# Shaping a minibinder against a sugar-phosphate isomerase

The surface covered by our 81-residue minibinder spanned a helix, a strand and neighboring loops of an RpiB/LacA/LacB family sugar-phosphate isomerase from Eubacteriales. Everything said here about structure and binding came from computational prediction, not measurement.

Target sequence, possibly one domain of the protein: MRIAIASDRIGYVMKETIKNHLDEKNIDYYDFGCYELERCGYTEKTVKVCEAIEAGEFDRGILIDSNGVGVCIAANRYAQIYAATVGEIYSARMTRRHNNANVLCFGARITGPAVVLEAVDTWLDTPFDGGSHVLLQQQIEKVRQEFLSAGGREEGETE

Starting binder: MRGNGPRARIARAALRELSSAIREIGPLRHPRTPETIRRNREPIEALRQRGLAALAVFEEYADEESADVIEMARQLLAVMR

Co-folded model of the target and the binder:
């Protein structure tokens, strides 16, 4: 398992706390940033994490910002990314079981380190259930494809 | 820190040193192998002490708007071992 991790400035301390935990578990990861005390946003780093996962360089991602929502919205722009923001253990487990989430998001101002670390462990250790949940993910992909087809059809395009 | 007075200049210099120390610690912590841990233990501790010294100066000279940066830096230096 190879993990890509990133944060904005607000998530920096939590990112380092998660890295210490991953080190103790001997889990391979790469930190895309931040490394700055001032003015460090999440958008570019989220792009790098998601692109690296889609390229097959990493299996999963962990993203941290102030509330976990911005990084999650940005990550879910990528077709192969299923990102989930969690604040407790049940959601971390169920997003794996039901949603096959490959990116986990946290809010550094929302969730404390003890819960974050337990959620990371649960998310790492919980397999996707498959079965009917594959069909639900295919429905989500079909919706995305339908929007792309509609937006891709312009005057003058045929077939 | 805002302004061009002597206190502001001292605060900005301390912040630059603090930021530099924190940035330098990161690469020394990876990869975490027995060899890199042994090799980098003393350099990391020296950088942490340099960072703590800069933090003390920054805390003395910075304005009230710097409180979150001070707390963040303190927490980073505590967890980056």
């Amino acid at each position: 398992m190879r993990i890509a991790i990133a944060s904005d400035r607000i998530g920096y301390v939590m990112k380092e706390t998660i890295k210490n935990h991953l080190d103790e578990k001997n889990i391979d990861y790469y930190d895309f940033g931040c490394y700055e005390l001032e003015r460090c946003g999440y958008t570019e780093k989220t792009v790098k994490v998601c692109e690296a996962i889609e390229a097959g360089e990493f299996d999963r991602g962990i993203l941290i910002d102030s509330n976990g929502v911005g990084v999650c919205i940005a990550a879910n722009r990528y077709a192969q990314i299923y990102a989930a923001t969690v604040g407790e253990i049940y959601s971390a487990r169920m997003t794996r079981r039901h949603n096959n989430a490959n990116v986990l998001c946290f809010g550094a101002r929302i969730t404390g380190p003890a819960v974050v670390l337990e959620a990371v462990d649960t998310w790492l250790d919980t397999p996707f259930d498959g079965g009917s949940h594959v069909l639900l993910q295919q429905q989500i992909e079909k919706v995305r494809q339908e929007f792309l087809s509609a937006g891709g059809r312009e005057e003058g395009e045929t077939e | 820190m805002r302004g061009n007075g002597p206190r502001a200049r001292i605060a900005r210099a301390a912040l630059r040193e603090l930021s530099s120390a924190i940035r330098e610690i990161g690469p020394l912590r990876h990869p975490r192998t027995p060899e890199t841990i042994r090799r980098n233990r003393e350099p990391i501790e020296a950088l942490r002490q340099r960072g703590l010294a800069a933090l003390a100066v920054f805390e003395e000279y910075a304005d009230e708007e710097s409180a979150d940066v001070i707390e963040m830096a303190r927490q980073l230096l505590a967890v980056m071992r």

The target offered a greasy patch around Tyr12, Val13 and Leu37, bordered by Arg9, and a polar stretch from Glu16 to Asp23. The binder met these mainly with helices 1 and 3 and the loop after helix 1. All mutations were in the binder, and each mutant was compared with the incumbent, the best design up to that point.

## p.Gly26Asn/p.Pro27Glu/p.Pro31Tyr/p.Met72Phe

Binder Gly26 and Pro27 in helix 1 and Pro31 in the loop had no steady target contacts, while Met72 in helix 3 lay against target Arg9 and Leu37. Basically, the four mutations pushed predicted binding upward, and this mutant became the incumbent.

Binder Asn26 now met target Tyr35, binder Tyr31 reached target Asp28 and Tyr30, and Phe72 added target Tyr12 and Val13. Glu27 found no lasting partner. Broader coverage plausibly helped, but no single mutation could claim the credit.

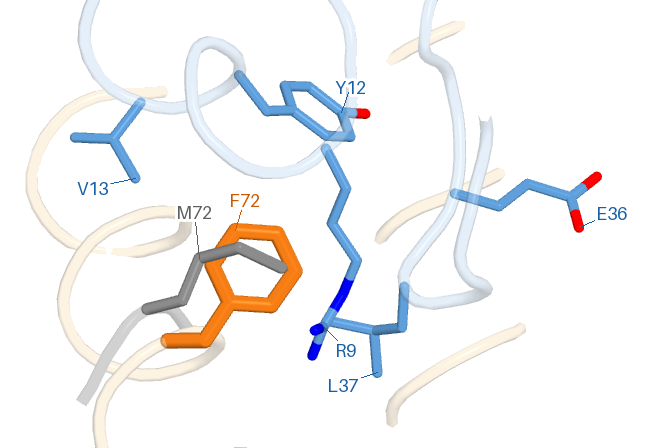
The p.Met72Phe site with target Arg9, Tyr12, Val13 and Leu37, showing the old side chain in gray, the new in orange and target residues in blue. Throughout, dashed lines are the polar contacts of just the one model drawn; only those that persist from model to model count as bonds in the text.

## p.Ala73Leu

Binder Ala73, in helix 3, only grazed target Leu37. Built from the incumbent, this mutant was the weaker predicted binder.

Leu73 did settle against Leu37, but binder Leu18 lost its contact there, and binder Arg29 lost two hydrogen bonds. The larger side chain probably crowded an already occupied spot.

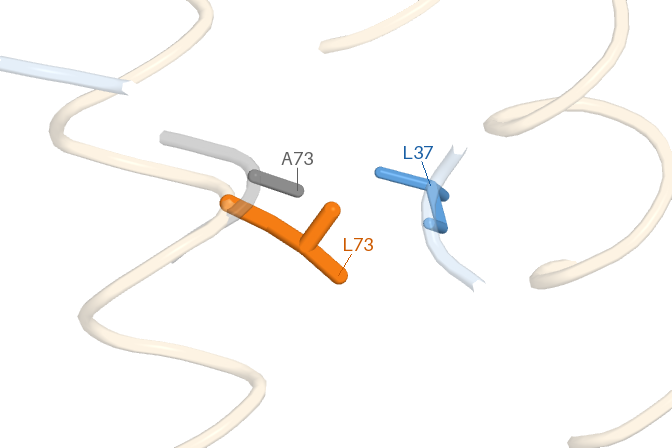
The p.Ala73Leu site beside target Leu37.

## p.His30Arg/p.Val69Ile

At the end of helix 1, binder His30 rested on target Tyr35 and shared a backbone hydrogen bond with target Asp31. Binder Val69, in helix 3, brushed target Arg9. The double mutant was predicted to outbind the incumbent and replaced it.

Arg30 kept both contacts and also lay along target Tyr30 and Asp31, while Ile69 still hardly reached Arg9. Arginine's long chain and flat tip suit aromatic neighbors, a plausible explanation, although the two mutations were not separated.

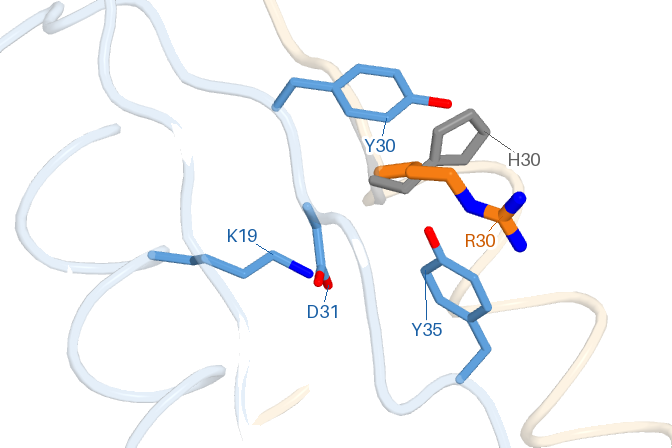
The p.His30Arg site with target Tyr30, Asp31 and Tyr35.

## p.Tyr31Phe

Tyr31 in the binder's loop leaned on target Tyr30. Predicted binding under p.Tyr31Phe was preserved, and the incumbent stayed.

Phenylalanine made the same contact, suggesting that the hydroxyl contributed little.

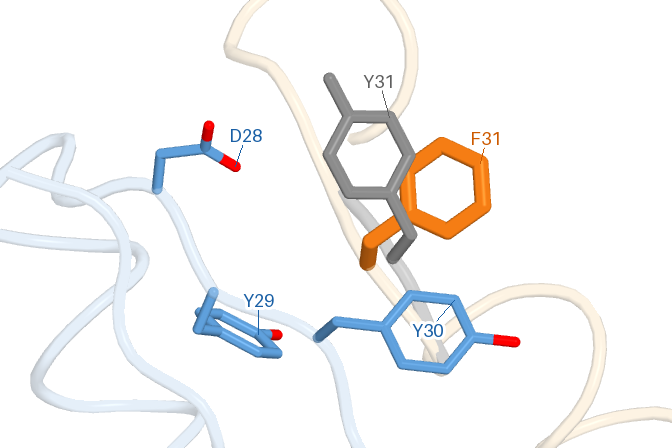
The p.Tyr31Phe site with target Asp28, Tyr29 and Tyr30.

## p.Leu15Ile/p.Leu18Ile/p.Arg30Tyr/p.Arg81Met

In binder helix 1, Leu15 skimmed target Leu37, Leu18 pressed on it, and Arg30 lay across target Tyr30, Asp31 and Tyr35. The terminal Arg81 just reached target Asn20. Together, these mutations pushed predicted binding sharply downward.

Both isoleucines touched Leu37, and Met81 had no steady partner. The binder's new Tyr30 gave up the backbone bond to Asp31 and met target Arg2, Tyr30 and Phe58. That rearrangement may have been costly, but four simultaneous mutations left the cause open.

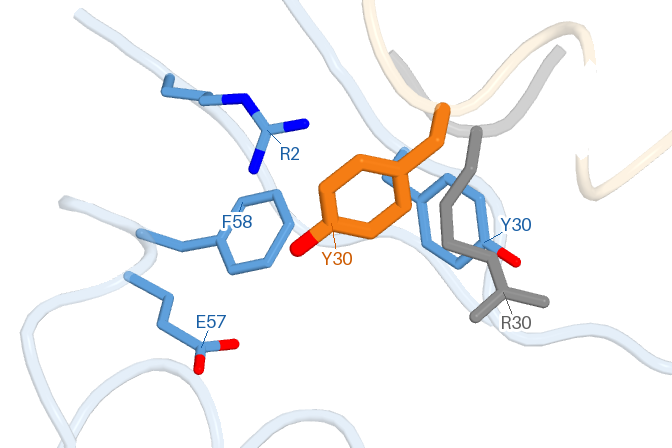
The p.Arg30Tyr site with target Arg2, Tyr30 and Phe58, the earlier binder overlaid on the mutant's pose.

## p.Leu76Lys

Binder Leu76, in helix 3, sat on target Tyr12 and Val13. The lysine mutant was by far the weaker predicted binder.

No reliable bound arrangement emerged, so its contacts could not be read. Burying a charge against a nonpolar patch means stripping away its water, which was the likely penalty.

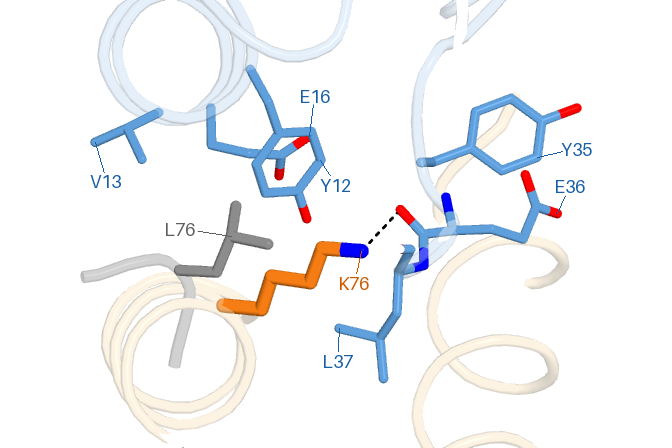
The p.Leu76Lys site with target Tyr12, Val13, Glu16 and Leu37.

## p.Ile37Ala

Binder Ile37, in helix 2, pressed against target Asp23. The alanine mutant was predicted to outbind the incumbent and was carried forward.

Ala37 scarcely touched Asp23, but binder Arg32 gained a hydrogen bond to target Asn26, and binder Arg29 a backbone bond to target Tyr29. Removing greasy bulk beside a carboxylate may have let these polar contacts settle.

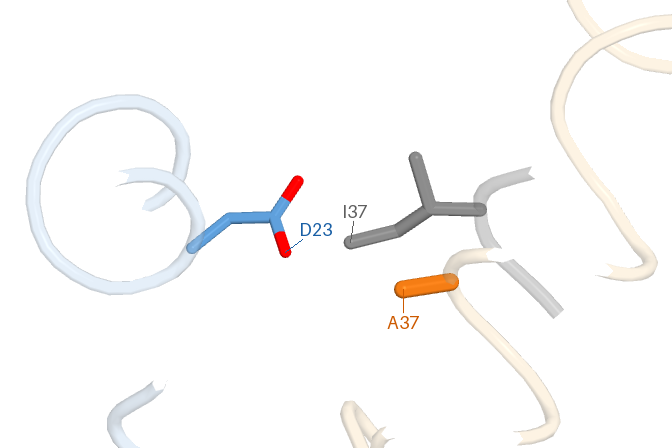
The p.Ile37Ala site beside target Asp23.

## p.Arg29Asn

Binder Arg29, in helix 1, formed a salt bridge with target Glu16 and hydrogen bonds to Asn20 and the Glu16 backbone, despite the like charge of target Lys19 nearby. Its own backbone bonded to target Tyr29. Predicted binding under p.Arg29Asn was impaired.

Asn29 hydrogen-bonded to Glu16 and Lys19, but the salt bridge was gone, and binder Arg32 let go of target Asn26 and Asp28. A short, neutral amide apparently could not replace arginine's reach and charge.

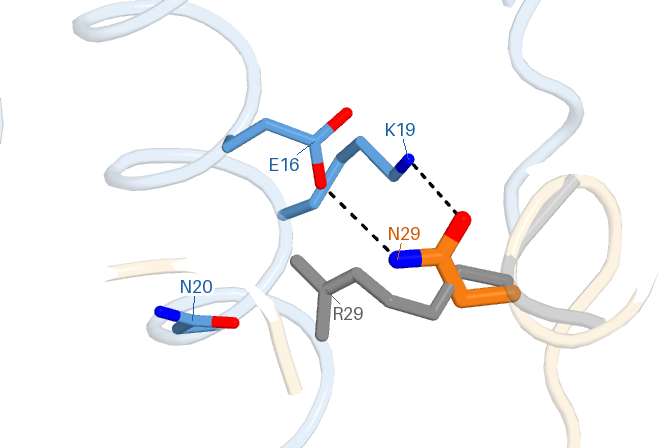
The p.Arg29Asn site with target Glu16, Lys19 and Asn20.

## p.Arg29Thr/p.Arg30Ile

Binder Arg29 engaged target Glu16 and Asn20, while Arg30 covered target Tyr30, Asp31 and Tyr35. Basically, replacing both drove predicted binding steeply downward.

Thr29 bonded only to target Lys19. Ile30 kept both tyrosines and the backbone bond but no longer lay against Asp31, and binder Arg32 again lost target Asn26 and Asp28. A thinner polar network was the likely cause, though each mutation's share was unclear.

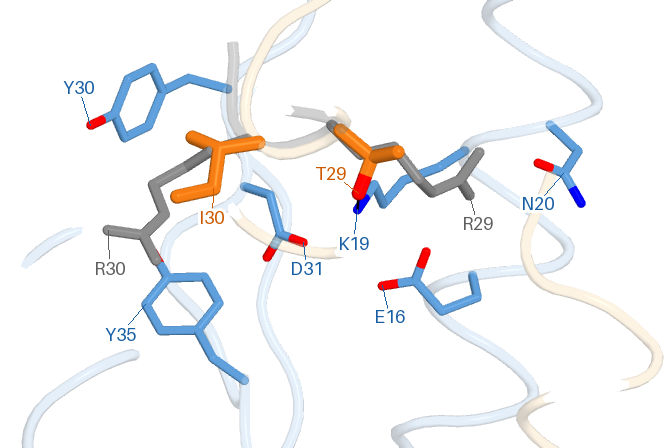
The p.Arg29Thr/p.Arg30Ile sites with target Glu16, Lys19, Asn20, Tyr30, Asp31 and Tyr35.

## p.Arg29Trp/p.Val79His

Here Arg29, the partner of target Glu16, changed along with binder Val79, which touched target Val13 and Glu16 from helix 3 and made a backbone bond to Asn20. This mutant was much the weaker predicted binder.

The binder shifted on the target. Trp29 lay against target Tyr35, His79 bonded to Glu16, and binder Arg30 lost its backbone bond to target Asp31. The new contacts seemingly could not repay the lost ones, and either mutation might have caused the shift.

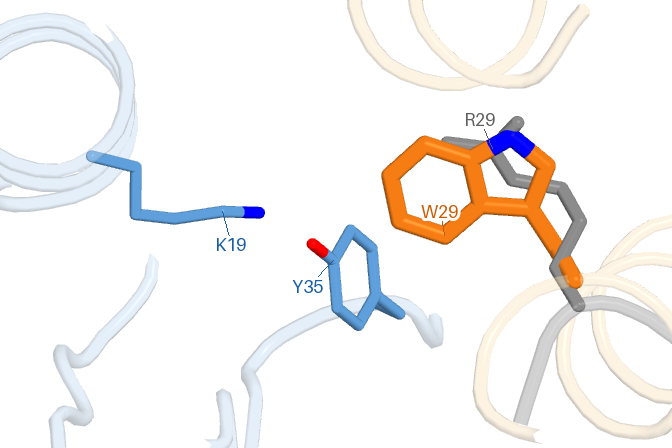
The p.Arg29Trp site with target Lys19 and Tyr35, the earlier binder overlaid on the mutant's pose.

## p.Ile69Asp

In the current incumbent, binder Ile69 rested on target Leu37. The aspartate mutant was predicted to match the incumbent, which was retained.

Asp69 formed a salt bridge with target Arg9 instead. At this border between greasy and charged surface, one kind of contact seemed to compensate for the other.

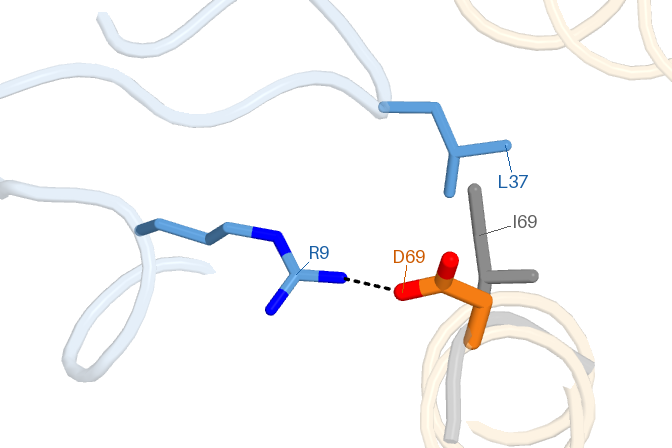
The p.Ile69Asp site with target Arg9 and Leu37.

## p.Ala13Glu/p.Asn26Gly

In binder helix 1, Ala13 had no steady partner, whereas Asn26 hydrogen-bonded to target Tyr12 and touched Tyr35. Predicted binding under this pair was preserved, so the incumbent stood.

Neither Glu13 nor Gly26 held any target contact. The asparagine's interactions therefore looked dispensable, unless Glu13 offset their loss indirectly.

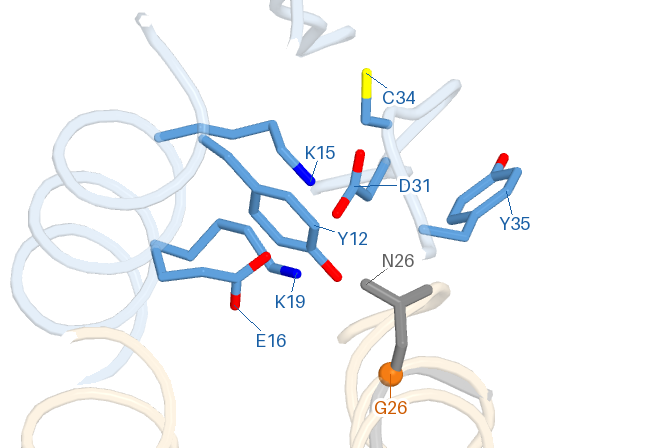
The p.Asn26Gly site with target Tyr12, Lys15, Asp31 and Tyr35.

## p.Arg30Tyr/p.Leu76Ile

Binder Arg30 spanned target Tyr30, Asp31 and Tyr35, and binder Leu76 covered target Tyr12 and Val13. Basically, the two mutations sent predicted binding far downward.

The new tyrosine kept the backbone bond and both aromatic neighbors but stopped resting on Asp31. Ile76 lost Val13, and binder Arg32 lost target Asn26 and Asp28. Isoleucine branches closer to the backbone than leucine and may have fitted poorly, but the tyrosine could equally have been responsible.

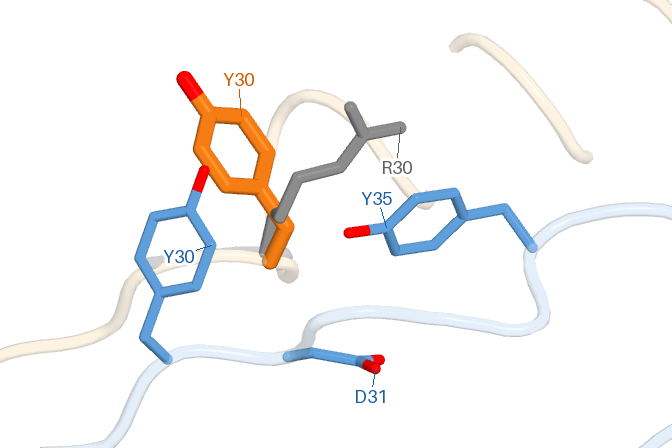
The p.Arg30Tyr site with target Tyr30, Asp31 and Tyr35.

## p.Phe72Met

Binder Phe72 touched target Arg9, Tyr12, Val13 and Leu37. Restoring methionine gave a predicted binder neither stronger nor weaker than the incumbent, so phenylalanine stayed.

Met72 kept all but Val13. A large nonpolar side chain apparently sufficed, which cautioned against crediting phenylalanine for the first mutant's gain.

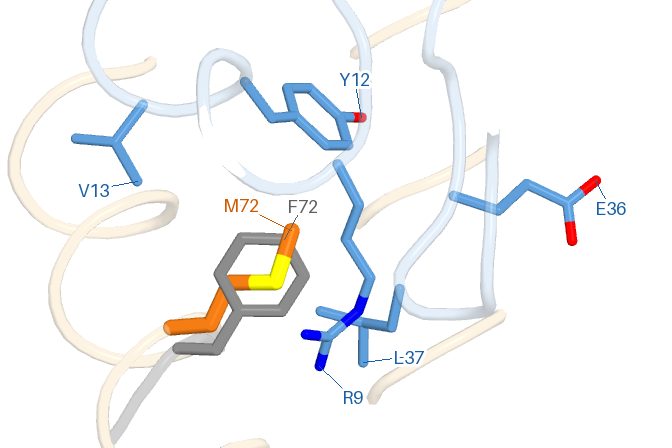
The p.Phe72Met site with target Arg9, Tyr12, Val13 and Leu37.

## p.Ser19Ile/p.Arg29Pro/p.Ala37Phe/p.Phe72Tyr

Binder Ser19, in helix 1, grazed target Leu37, and binder Ala37 grazed target Asp23. Arg29 held target Glu16 and Asn20, and Phe72 covered the greasy patch. This mutant was predicted to underperform the incumbent badly.

Ile19 reached Leu37, Phe37 pressed on Asp23, and Tyr72 bonded to the target's Arg9 backbone but lost Val13. Pro29 had no steady contact. Losing arginine there and restoring bulk at binder position 37 both fitted earlier lessons, though this mutant isolated neither.

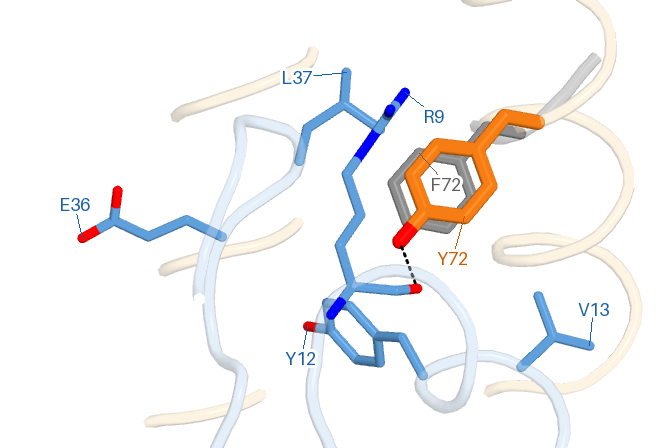
The p.Phe72Tyr site with target Arg9, Tyr12, Val13 and Leu37.

## p.Arg32Met/p.Leu76Glu

From the binder's loop, Arg32 formed salt bridges with target Asp23 and Asp28 and hydrogen bonds with target Asn26 and the Tyr29 backbone. Leu76 sat on target Tyr12 and Val13. Predicted binding under this pair was severely impaired.

The prediction settled on no trustworthy complex. One mutation removed a charge from an acidic neighborhood and the other placed a charge on a greasy one, so either could have been enough.

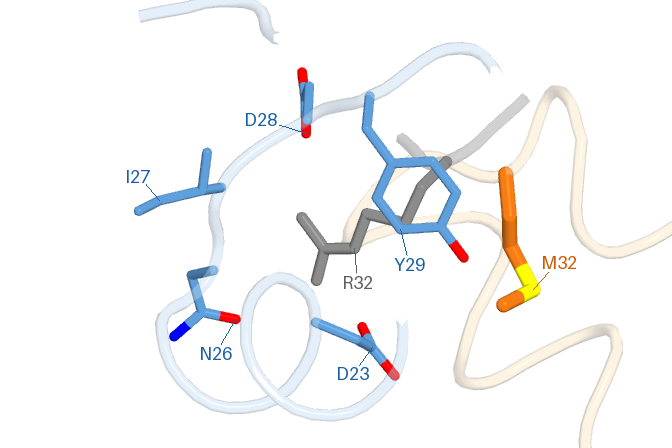
The p.Arg32Met site with target Asp23, Asn26, Asp28 and Tyr29, the mutant overlaid on the earlier design's pose.

## p.Ser19Ile

Binder Ser19 made only glancing contact with target Leu37. Basically, p.Ser19Ile alone moved predicted binding nowhere, and it was not kept.

Ile19 also only skimmed Leu37, so the added bulk probably buried little surface.

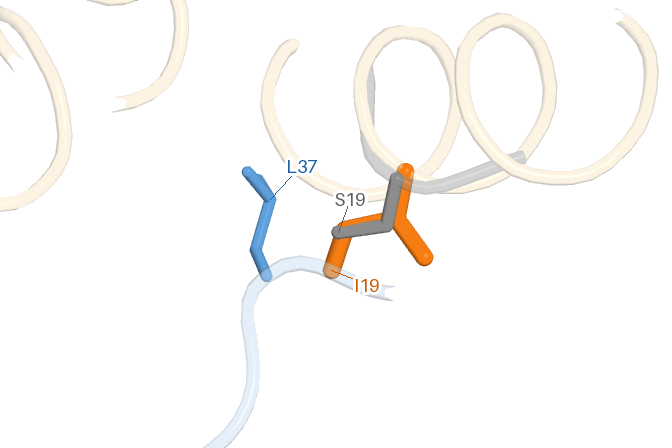
The p.Ser19Ile site beside target Leu37.

## What the predictions favored

The best design carried p.Gly26Asn/p.Pro27Glu/p.His30Arg/p.Pro31Tyr/p.Ile37Ala/p.Val69Ile/p.Met72Phe. It was predicted to bind far better than the starting design, with a confidently modelled interface.

Final binder: MRGNGPRARIARAALRELSSAIREINELRRYRTPETARRNREPIEALRQRGLAALAVFEEYADEESADIIEFARQLLAVMR

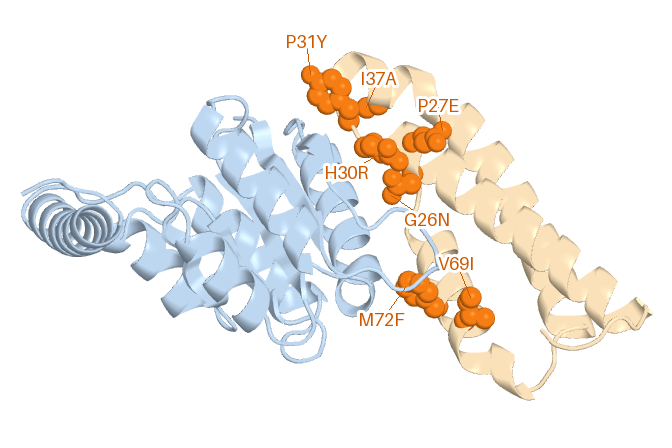
The whole final complex, with the target in pale blue, the binder in pale orange and side chains that differ from the start as orange spheres.

On the target's greasy patch, the predictions favored leucine at binder position 76 and a large nonpolar residue, phenylalanine or methionine, at 72. Binder Leu18, Ile22 and a small Ala73 surrounded target Leu37.

On the polar side, they favored arginine at binder position 29, facing target Glu16 and Asn20, and a small residue at binder position 37. Binder Arg30, along target Tyr30, Asp31 and Tyr35, and Arg32, between target Asp23 and Asp28, also looked worth keeping, although they were only changed alongside other residues. Binder position 31 accepted either tyrosine or phenylalanine, while 19, 69 and probably 26 allowed some freedom.

The changes to avoid, by these predictions, were a charge at binder position 76, extra bulk at 73 or 37, and loss of the arginine at 29.